Interviewer: The target is a kinase from Bacillaceae, possibly a single domain of it, with this sequence: MPKKLFKKKTITEKDVAKYSVIGDGSDGIVYQISSKKCVKLFFKEETCKLELRGLKAGKSSLALPKLYEYGDNYIVSEYIEGISLARYLKRGYKIDEALTKKILFVLKEFQRIGFTRWDTDARHVLICEKTGGLKIVDHKRAFGKTRRMPIKLMNDLDKLGGVTDFLTHVKKLNPALYPDWSTYYKEQLQPRNMS

The starting binder is this nanobody: QVQLQESGGGLVQAGGSLRLSCAASGSDFRLSDFGWYRQAPGKLRELVAAILIRGTTNYADSVKGRFTISRDNAKNTVYLQMNSLKAEDTAVYYCNAIDGHYGSDEDYWGQGTQVTVSS

Predicted structure:
């Protein structure tokens, strides 16, 4: 086992002051430790516990960052060098069949590792620049309200202009999913875009 | 926080060339990806070109082969080289930065620079 980076269960900004900030959000601040590792310093221990539960359940999954170390208010995990799916679409790239296949793999992995929420935000889907593989961040809602259709993801893709391409590829790659997801699009998203 | 200042716009004849610059200030240049967007009167703002942190580029079909985006990390500056300009390239051009890649979706925009292509 590698030595723990931090000797405490709870850390402060002083413990991470030498590292560069690579992200922040409502839940905490992410610092880059090395080319391979980052640490998230959580504002609330409750949120850290929820995220940690998701990462532990997904320990064997390639769809999640590797978990290296944790305490009560921090998590050390794999640093993913890449671009989010949301940014990818904002930068003019399109969702092709290969990317759709990777997204479907991720959603199936959520089911396999026992998540109750088989959904994610487009901004939390990271496309690794070196490999093109997908890693999903932000798992605090992994065991929240049951969701077996990627509603938030489809909403995000609709706003970003990718949902029809995505559904076209889903129809080919996994026809069993297409009817329900297409019905959601037709009934909930398509009318908003037209009105 | 990132602040962006565009320059290099102006009036140019069709077939001519122009280079836009986007000077970025703040600590996030090396961790940001950038895009050039344009908006003509009465039209929606559209992506023209993008350059990612590692230098990969993407272009709108309408400018591919004529425009080149580049970045100089030492000067904290992004460039758009525009060649073979057409009247339809007339627009306000905006520089955009998106920093971080851990769930951040926050954009930073410049004030824009006018490009006018005369026939």
């Amino acid at each position: 086992m590698p030595k723990k980076l931090f000797k405490k269960k709870t850390i402060t900004e002083k413990d991470v002051a030498k590292y560069s900030v690579i992200g922040d959000g409502s839940d905490g601040i992410v610092y880059q430790i090395s080319s391979k590792k980052c640490v998230k310093l959580f504002f609330k221990e409750e949120t850290c516990k929820l995220e940690l539960r998701g990462l532990k359940a997904g320990k064997s999954s390639l769809a999640l960052p590797k978990l290296y170390e944790y305490g009560d208010n921090y998590i050390v995990s794999e640093y993913i060098e890449g671009i989010s799916l949301a940014r990818y679409l904002k930068r003019g790239y399109k969702i092709d069949e290969a990317l759709t296949k990777k997204i479907l793999f991720v959603l199936k992995e959520f089911q396999r590792i026992g998540f109750t929420r088989w959904d994610t935000d487009a901004r939390h889907v990271l496309i690794c620049e070196k490999t093109g593989g997908l890693k999903i961040v932000d798992h605090k809602r992994a065991f929240g309200k049951t969701r077996r259709m990627p509603i938030k993801l489809m909403n995000d893709l609709d706003k970003l202009g990718g949902v029809t391409d995505f559904l076209t590829h889903v129809k080919k790659l996994n026809p069993a999913l297409y009817p329900d997801w297409s019905t959601y699009y037709k009934e909930q998203l398509q009318p908003r875009n037209m009105s | 926080q990132v602040q962006l200042q565009e320059s290099g716009g102006g009036l140019v004849q069709a077939g001519g060339s122009l280079r836009l610059s986007c000077a970025a200030s703040g600590s996030d240049f090396r961790l940001s990806d950038f895009g050039w967007y344009r908006q003509a009167p009465g039209k929606l703002r559209e992506l023209v070109a993008a350059i990612l942190i590692r230098g990969t580029t993407n272009y709108a079909d309408s400018v591919k082969g004529r425009f080149t985006i580049s970045r100089d990390n030492a000067k904290n500056t992004v460039y758009l080289q525009m060649n073979s300009l057409k009247a339809e390239d007339t627009a306000v051009y905006y520089c955009n930065a998106i920093d971080g890649h851990y769930g951040s979706d926050e954009d930073y925009w410049g004030q824009g620079t006018q490009v006018t292509v005369s026939s």

With each chain numbered sequentially, rather than by an antibody scheme, where is the site?

Designer: It spans the target's helical residues R87, K90 and R91, strand residues such as I22, I83 and L126, and loop residues including Y79, E81, Y93 and E129. The structures and binding effects here all come from computation, with nothing measured.

Interviewer: The first candidate makes three binder substitutions: R to K at position 54 in CDR2, N to D at 58, and D to N at 105 in CDR3. What happens?

Designer: The modelled interaction gets much weaker, with no reliable pose. Originally, binder R54 and D105 form salt bridges with target E81 and K90, while binder N58 hydrogen-bonds to the target backbone at R91 and G92. Any could matter. The starting design remains the current lead.

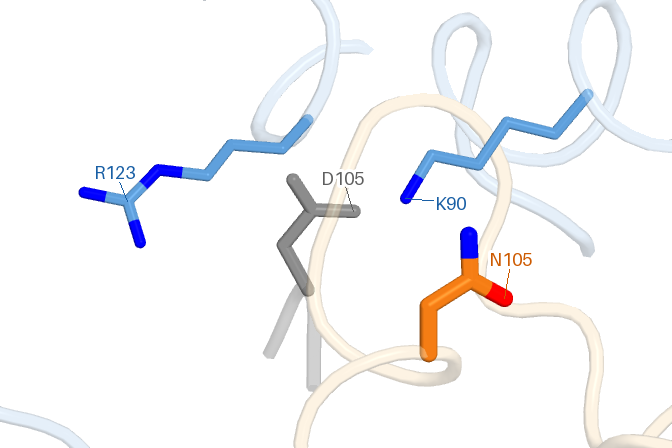
D to N at 105, overlaid on the earlier pose near target K90 and R123, with the old side chain gray, the new orange and target residues blue. In every panel, a dashed line is a polar contact in that particular model; the discussion ignores those that don't recur across predictions.

Interviewer: What about D to N at position 28, T to S at 56 and D to E at 107?

Designer: The modelled interaction strengthens, making this the current lead. Before and after, position 28 has no lasting contact, while 56 and 107 only graze target Y93 and K90. Elsewhere, backbone hydrogen bonds appear with target E129 and R91, and one with R87 disappears. No single substitution can take the credit.

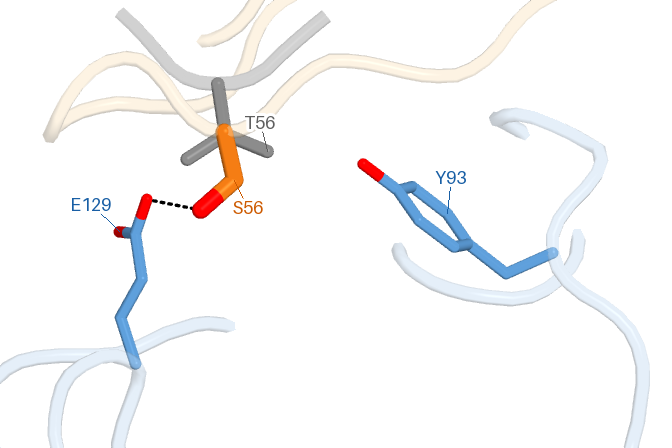
T to S at 56, near target Y93 and E129.

Interviewer: And Y to F at position 102, in CDR3?

Designer: Predicted binding is essentially unchanged, so tyrosine stays. Removing the hydroxyl loses a hydrogen bond to the backbone of target I80, but the ring still lies against I22, Y79 and L126. Hydrophobic packing seems to be its main contribution.

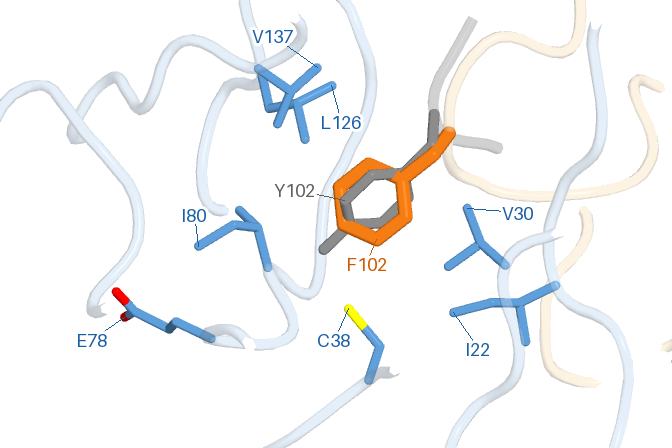
Y to F at 102, among target I22, V30, I80 and L126.

Interviewer: Suppose we pair R to G at position 54 with G to D at 103?

Designer: That weakens the modelled interaction, and neither is kept. Binder D103 gains a salt bridge with target K40, but glycine at 54 gives up the bridge to target E81 and the packing on E81 and E129. Binder Y102 also loses some packing.

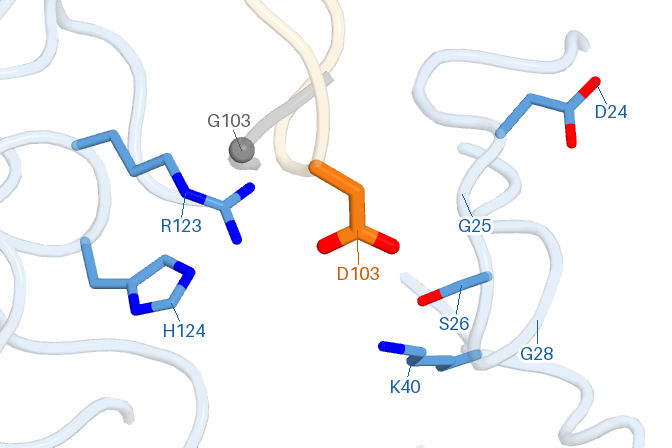
G to D at 103, near target G25, K40 and R123.

Interviewer: What does G to D at position 103 do alone?

Designer: The modelled interaction holds about level, and glycine stays. The aspartate again pairs with target K40, but sits near the negative D27 and D138, which may cancel the benefit. This points to glycine at 54 as the previous candidate's likely problem.

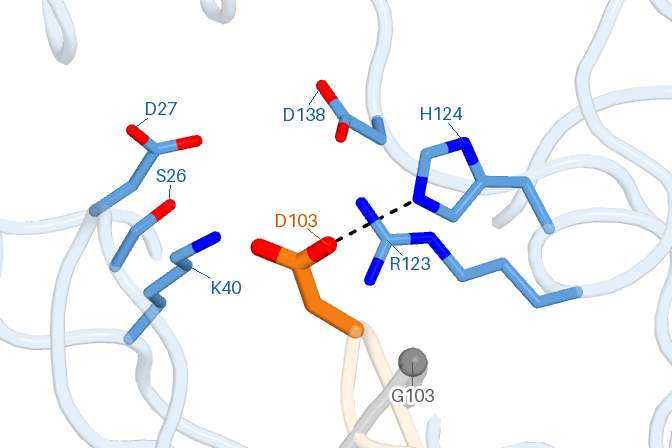
G to D at 103, near target D27, K40, H124 and D138.

Interviewer: How about A to E at position 50, in CDR2?

Designer: Predicted binding becomes far weaker, no dependable pose emerges, and alanine is retained. Its methyl group rests against target R91, which binder D33, Y37, L47 and N96 also surround. Glutamate has the complementary charge, but probably cannot fit such a crowded spot.

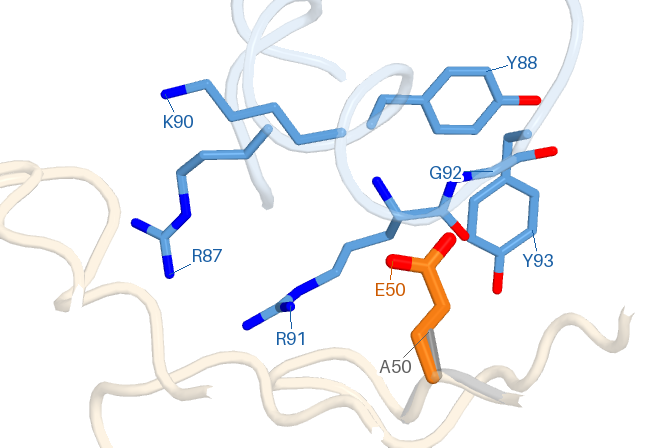
A to E at 50, overlaid on the earlier pose near target K90, R91 and Y93.

Interviewer: And H to L at position 101, in CDR3?

Designer: We get a stronger modelled interaction and a new current lead. The backbone hydrogen bond with target I22 survives, while side-chain packing shifts from I22 to Y79. Leucine plausibly suits this hydrophobic patch better than the more polar histidine. Binder E107 also picks up a salt bridge with target K90.

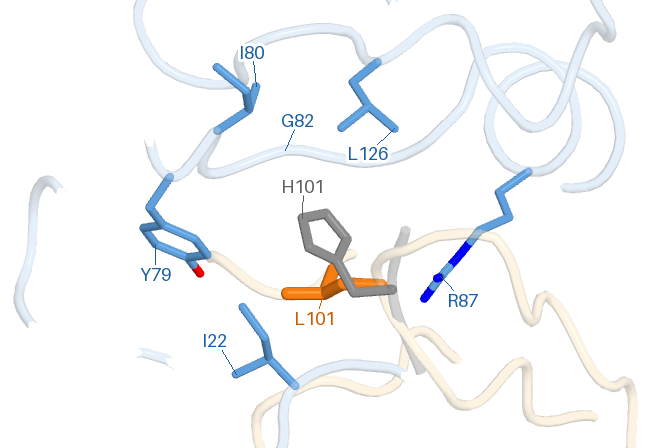
H to L at 101, near target I22, Y79 and L126.

Interviewer: What comes of I to P at position 53?

Designer: The modelled interaction grows stronger, and proline joins the current lead. Both residues touch target I83, and hydrogen bonds elsewhere are both gained and lost, so contacts offer no clear explanation. Proline restricts backbone motion and may hold CDR2 in a suitable shape.

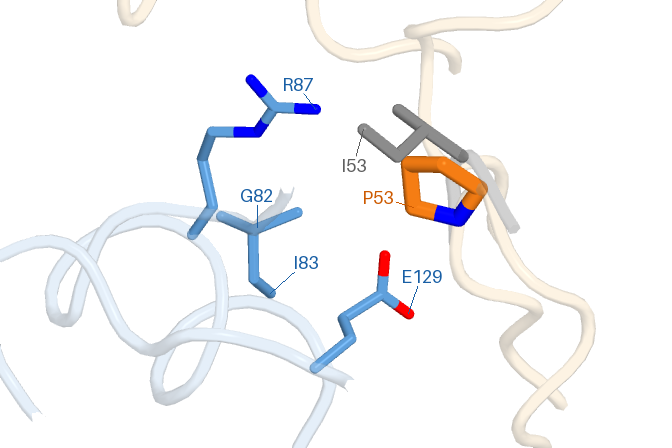
I to P at 53, near target I83, R87 and E129.

Interviewer: Take F to Y at position 34, P to R at 53 and D to Y at 105 together.

Designer: The modelled interaction is much weaker, so all are dropped. Position 34 hardly reaches target R91 either way. Binder Y105 extends its packing from target R123 to A86 and R87, but R53 loses the contact with target I83, and binder L31 lets go of I22 and R87. Adding a positive charge and removing a negative one may also suit this basic site poorly.

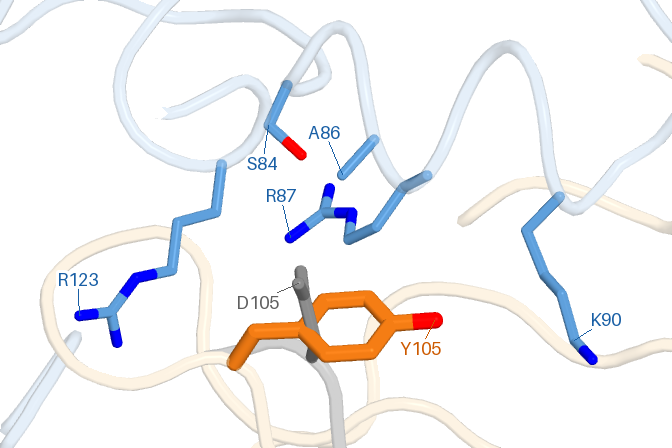
D to Y at 105, near target A86, R87 and R123.

Interviewer: Does Y to F at position 102 behave differently on the current lead?

Designer: Again, predicted binding hardly moves, and tyrosine stays. The hydrogen bond to target I80 goes, and packing shifts from V30, Y79 and L126 to V137. The backbone still bonds to target I22 and adds D24. The hydroxyl looks dispensable.

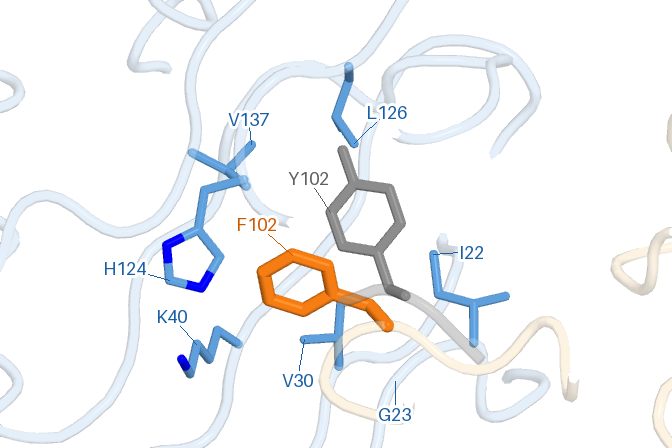
Y to F at 102, near target I22, V30, L126 and V137.

Interviewer: What about G to A at position 100, in CDR3?

Designer: A weaker modelled interaction results, so glycine is kept. It only brushes target I22 and R87, and alanine brushes R87 alone, which explains little. The loop may need a backbone shape that glycine adopts most easily.

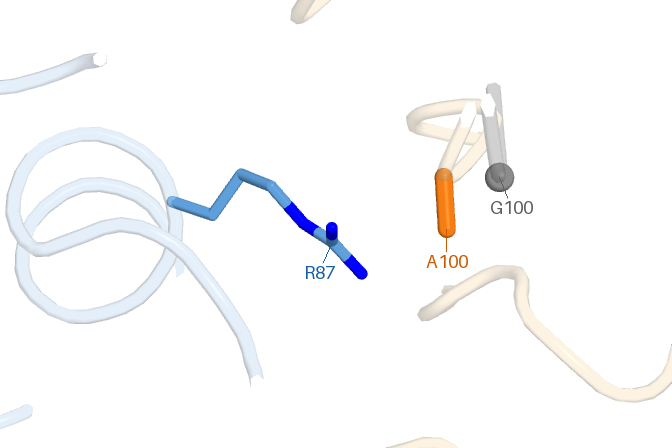
G to A at 100, beside target R87.

Interviewer: And R to L at position 54, with S to T at 104?

Designer: This pair strengthens the modelled interaction and becomes the current lead. Leucine forfeits the salt bridge to target E81 but keeps the packing on E81, E129 and K130, without putting a positive charge beside K130. Binder S56 gains hydrogen bonds to target E129. Position 104 merely trades a faint contact with target R87 for one with D24. That suggests leucine matters more, though it isn't isolated.

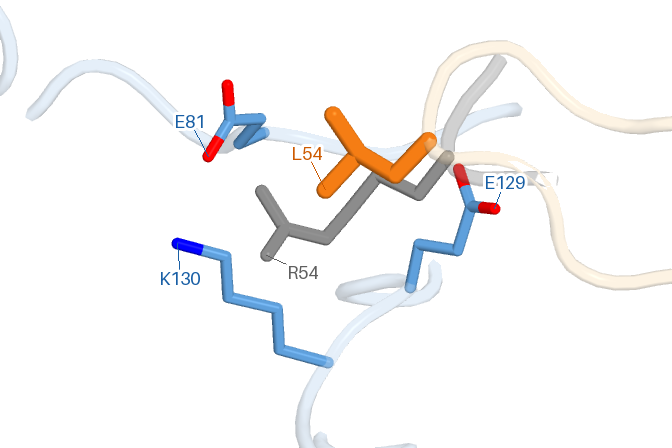
R to L at 54, against target E81, E129 and K130.

Interviewer: How does G to V at position 100 fare?

Designer: The modelled interaction weakens, and valine is set aside. It adds packing on target G23, but binder Y102 loses its hydrogen bonds to the backbone of target I22 and I80. A branched side chain may disturb how the loop sits.

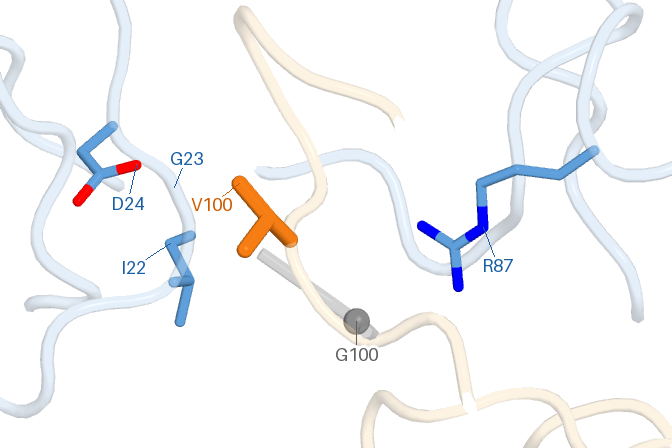
G to V at 100, near target I22, G23 and R87.

Interviewer: And F to Y at position 34 by itself?

Designer: There is no appreciable change in predicted binding, so phenylalanine stays. Either ring only skims target R91. The earlier triple substitution therefore probably owes its large drop to position 53, 105 or both.

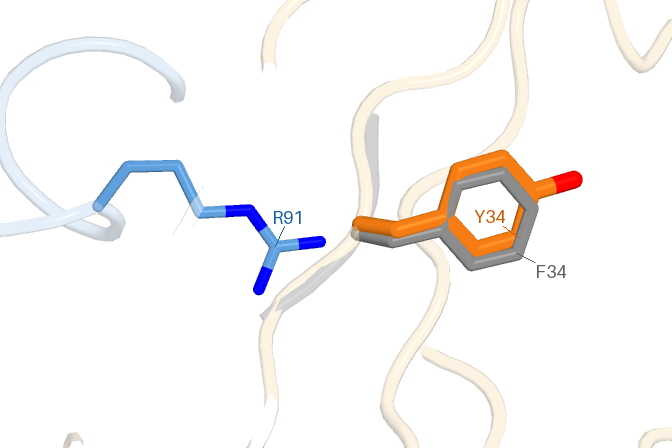
F to Y at 34, near target R91.

Interviewer: What if we combine L to G at position 54 with L to R at 101?

Designer: The modelled interaction comes out weaker, and both leucines remain. Binder R101 keeps the packing on target I22 and G23 and adds a salt bridge with D24. Binder G54, however, loses its packing on target E81, E129 and K130, and its neighbours lose backbone hydrogen bonds to E129. This echoes the earlier glycine at 54, though arginine may contribute.

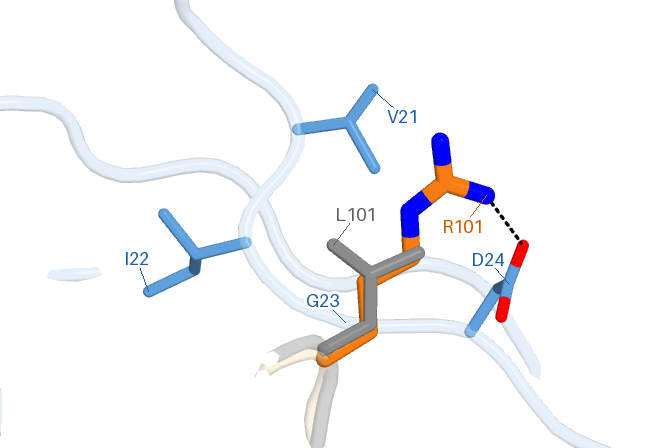
L to R at 101, near target I22, G23 and D24.

Interviewer: Consider L to I at position 54, S to G at 56 and G to Y at 100.

Designer: These weaken the modelled interaction and aren't carried forward. Isoleucine preserves leucine's contacts, but binder G56 loses serine's packing and side-chain hydrogen bond with target E129. Binder Y100 makes only glancing contacts, as glycine does. The missing hydroxyl and the bulk at 100 are both plausible causes.

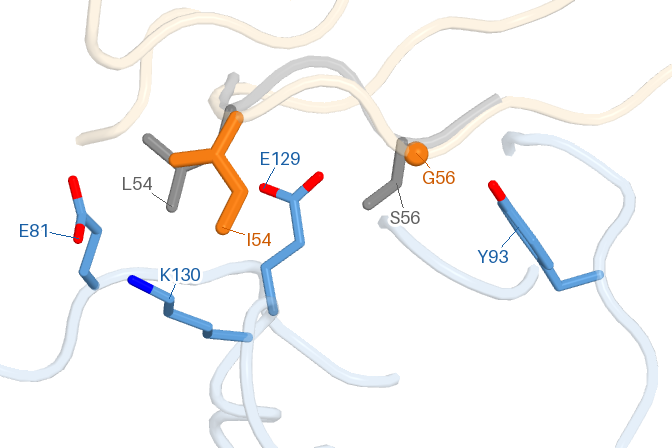
L to I at 54 and S to G at 56, near target E81, Y93, E129 and K130.

Interviewer: And L to H at position 54, G to E at 100 and L to V at 101?

Designer: The modelled interaction weakens sharply, leaving the current lead in place. Binder H54 loses the packing on target K130 and the backbone hydrogen bond to E129. Binder V101 bonds to the backbone of target I22 but no longer packs on I22 or G23. New contacts from binder E100 to target G23 and R87 apparently don't compensate. The individual effects can't be separated.

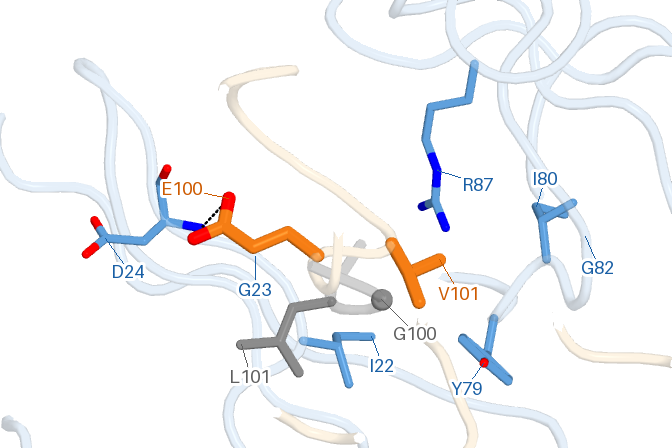
L to V at 101 and G to E at 100, with the old binder overlaid on the new pose near target I22, G23 and R87.

Interviewer: What about R to T at position 30, in CDR1, with N to V at 58?

Designer: The modelled interaction is far weaker, and neither is adopted. Binder T30 loses arginine's hydrogen bond to target Q32. Binder V58 still touches target Y93, but lacks the amide that bonds to the backbone of R91 and G92. Both candidates that replace N58 fall steeply, which suggests it matters, although both carry other substitutions.

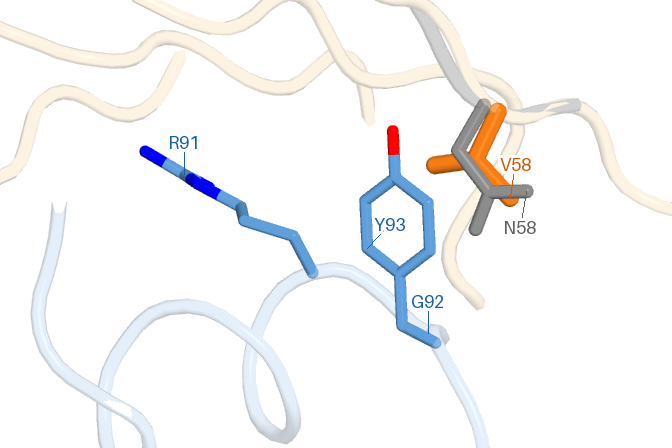
N to V at 58, near target R91, G92 and Y93.

Interviewer: Which design comes out best overall?

Designer: The current lead, with a confidently predicted interface and a much stronger modelled interaction than the start. It carries N28, P53, L54, S56, L101, T104 and E107 in this sequence: QVQLQESGGGLVQAGGSLRLSCAASGSNFRLSDFGWYRQAPGKLRELVAAILPLGSTNYADSVKGRFTISRDNAKNTVYLQMNSLKAEDTAVYYCNAIDGLYGTDEEYWGQGTQVTVSS

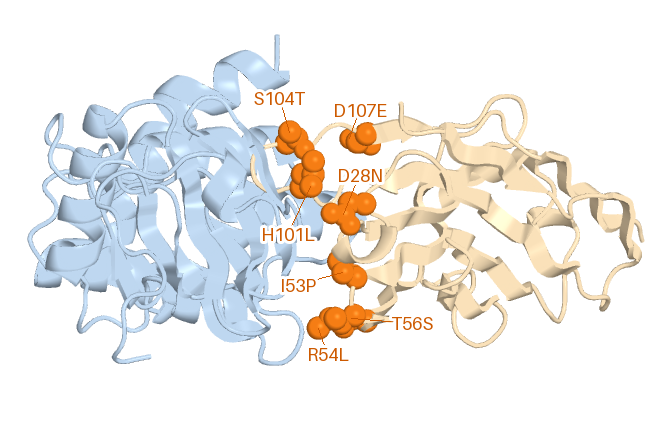
The final complex, with the target pale blue, the binder pale orange and side chains that differ from the start as orange spheres.

Interviewer: So what does this target want from a binder?

Designer: The predictions favor a close fit around the target's basic helix. Binder D33 pairs with target R87 and R91, binder E107 pairs with K90, and binder Y37, L47, N96 and I98 help enclose R91. Position 50 does best small, and 58 appears to need its amide.

In CDR2, they favor proline at 53 against target I83, probably a hydrophobic side chain at 54 across E81, E129 and K130, and serine at 56 bonding to E129. In CDR3, they favor glycine at 100, leucine at 101 and an aromatic ring at 102, with or without a hydroxyl, by target I22, Y79 and L126.

They argue against glutamate at 50, a side chain at 100 and probably glycine at 54. They also caution against counting on an extra salt bridge, since the candidates adding one at 101 or 103 show no gain in predicted binding.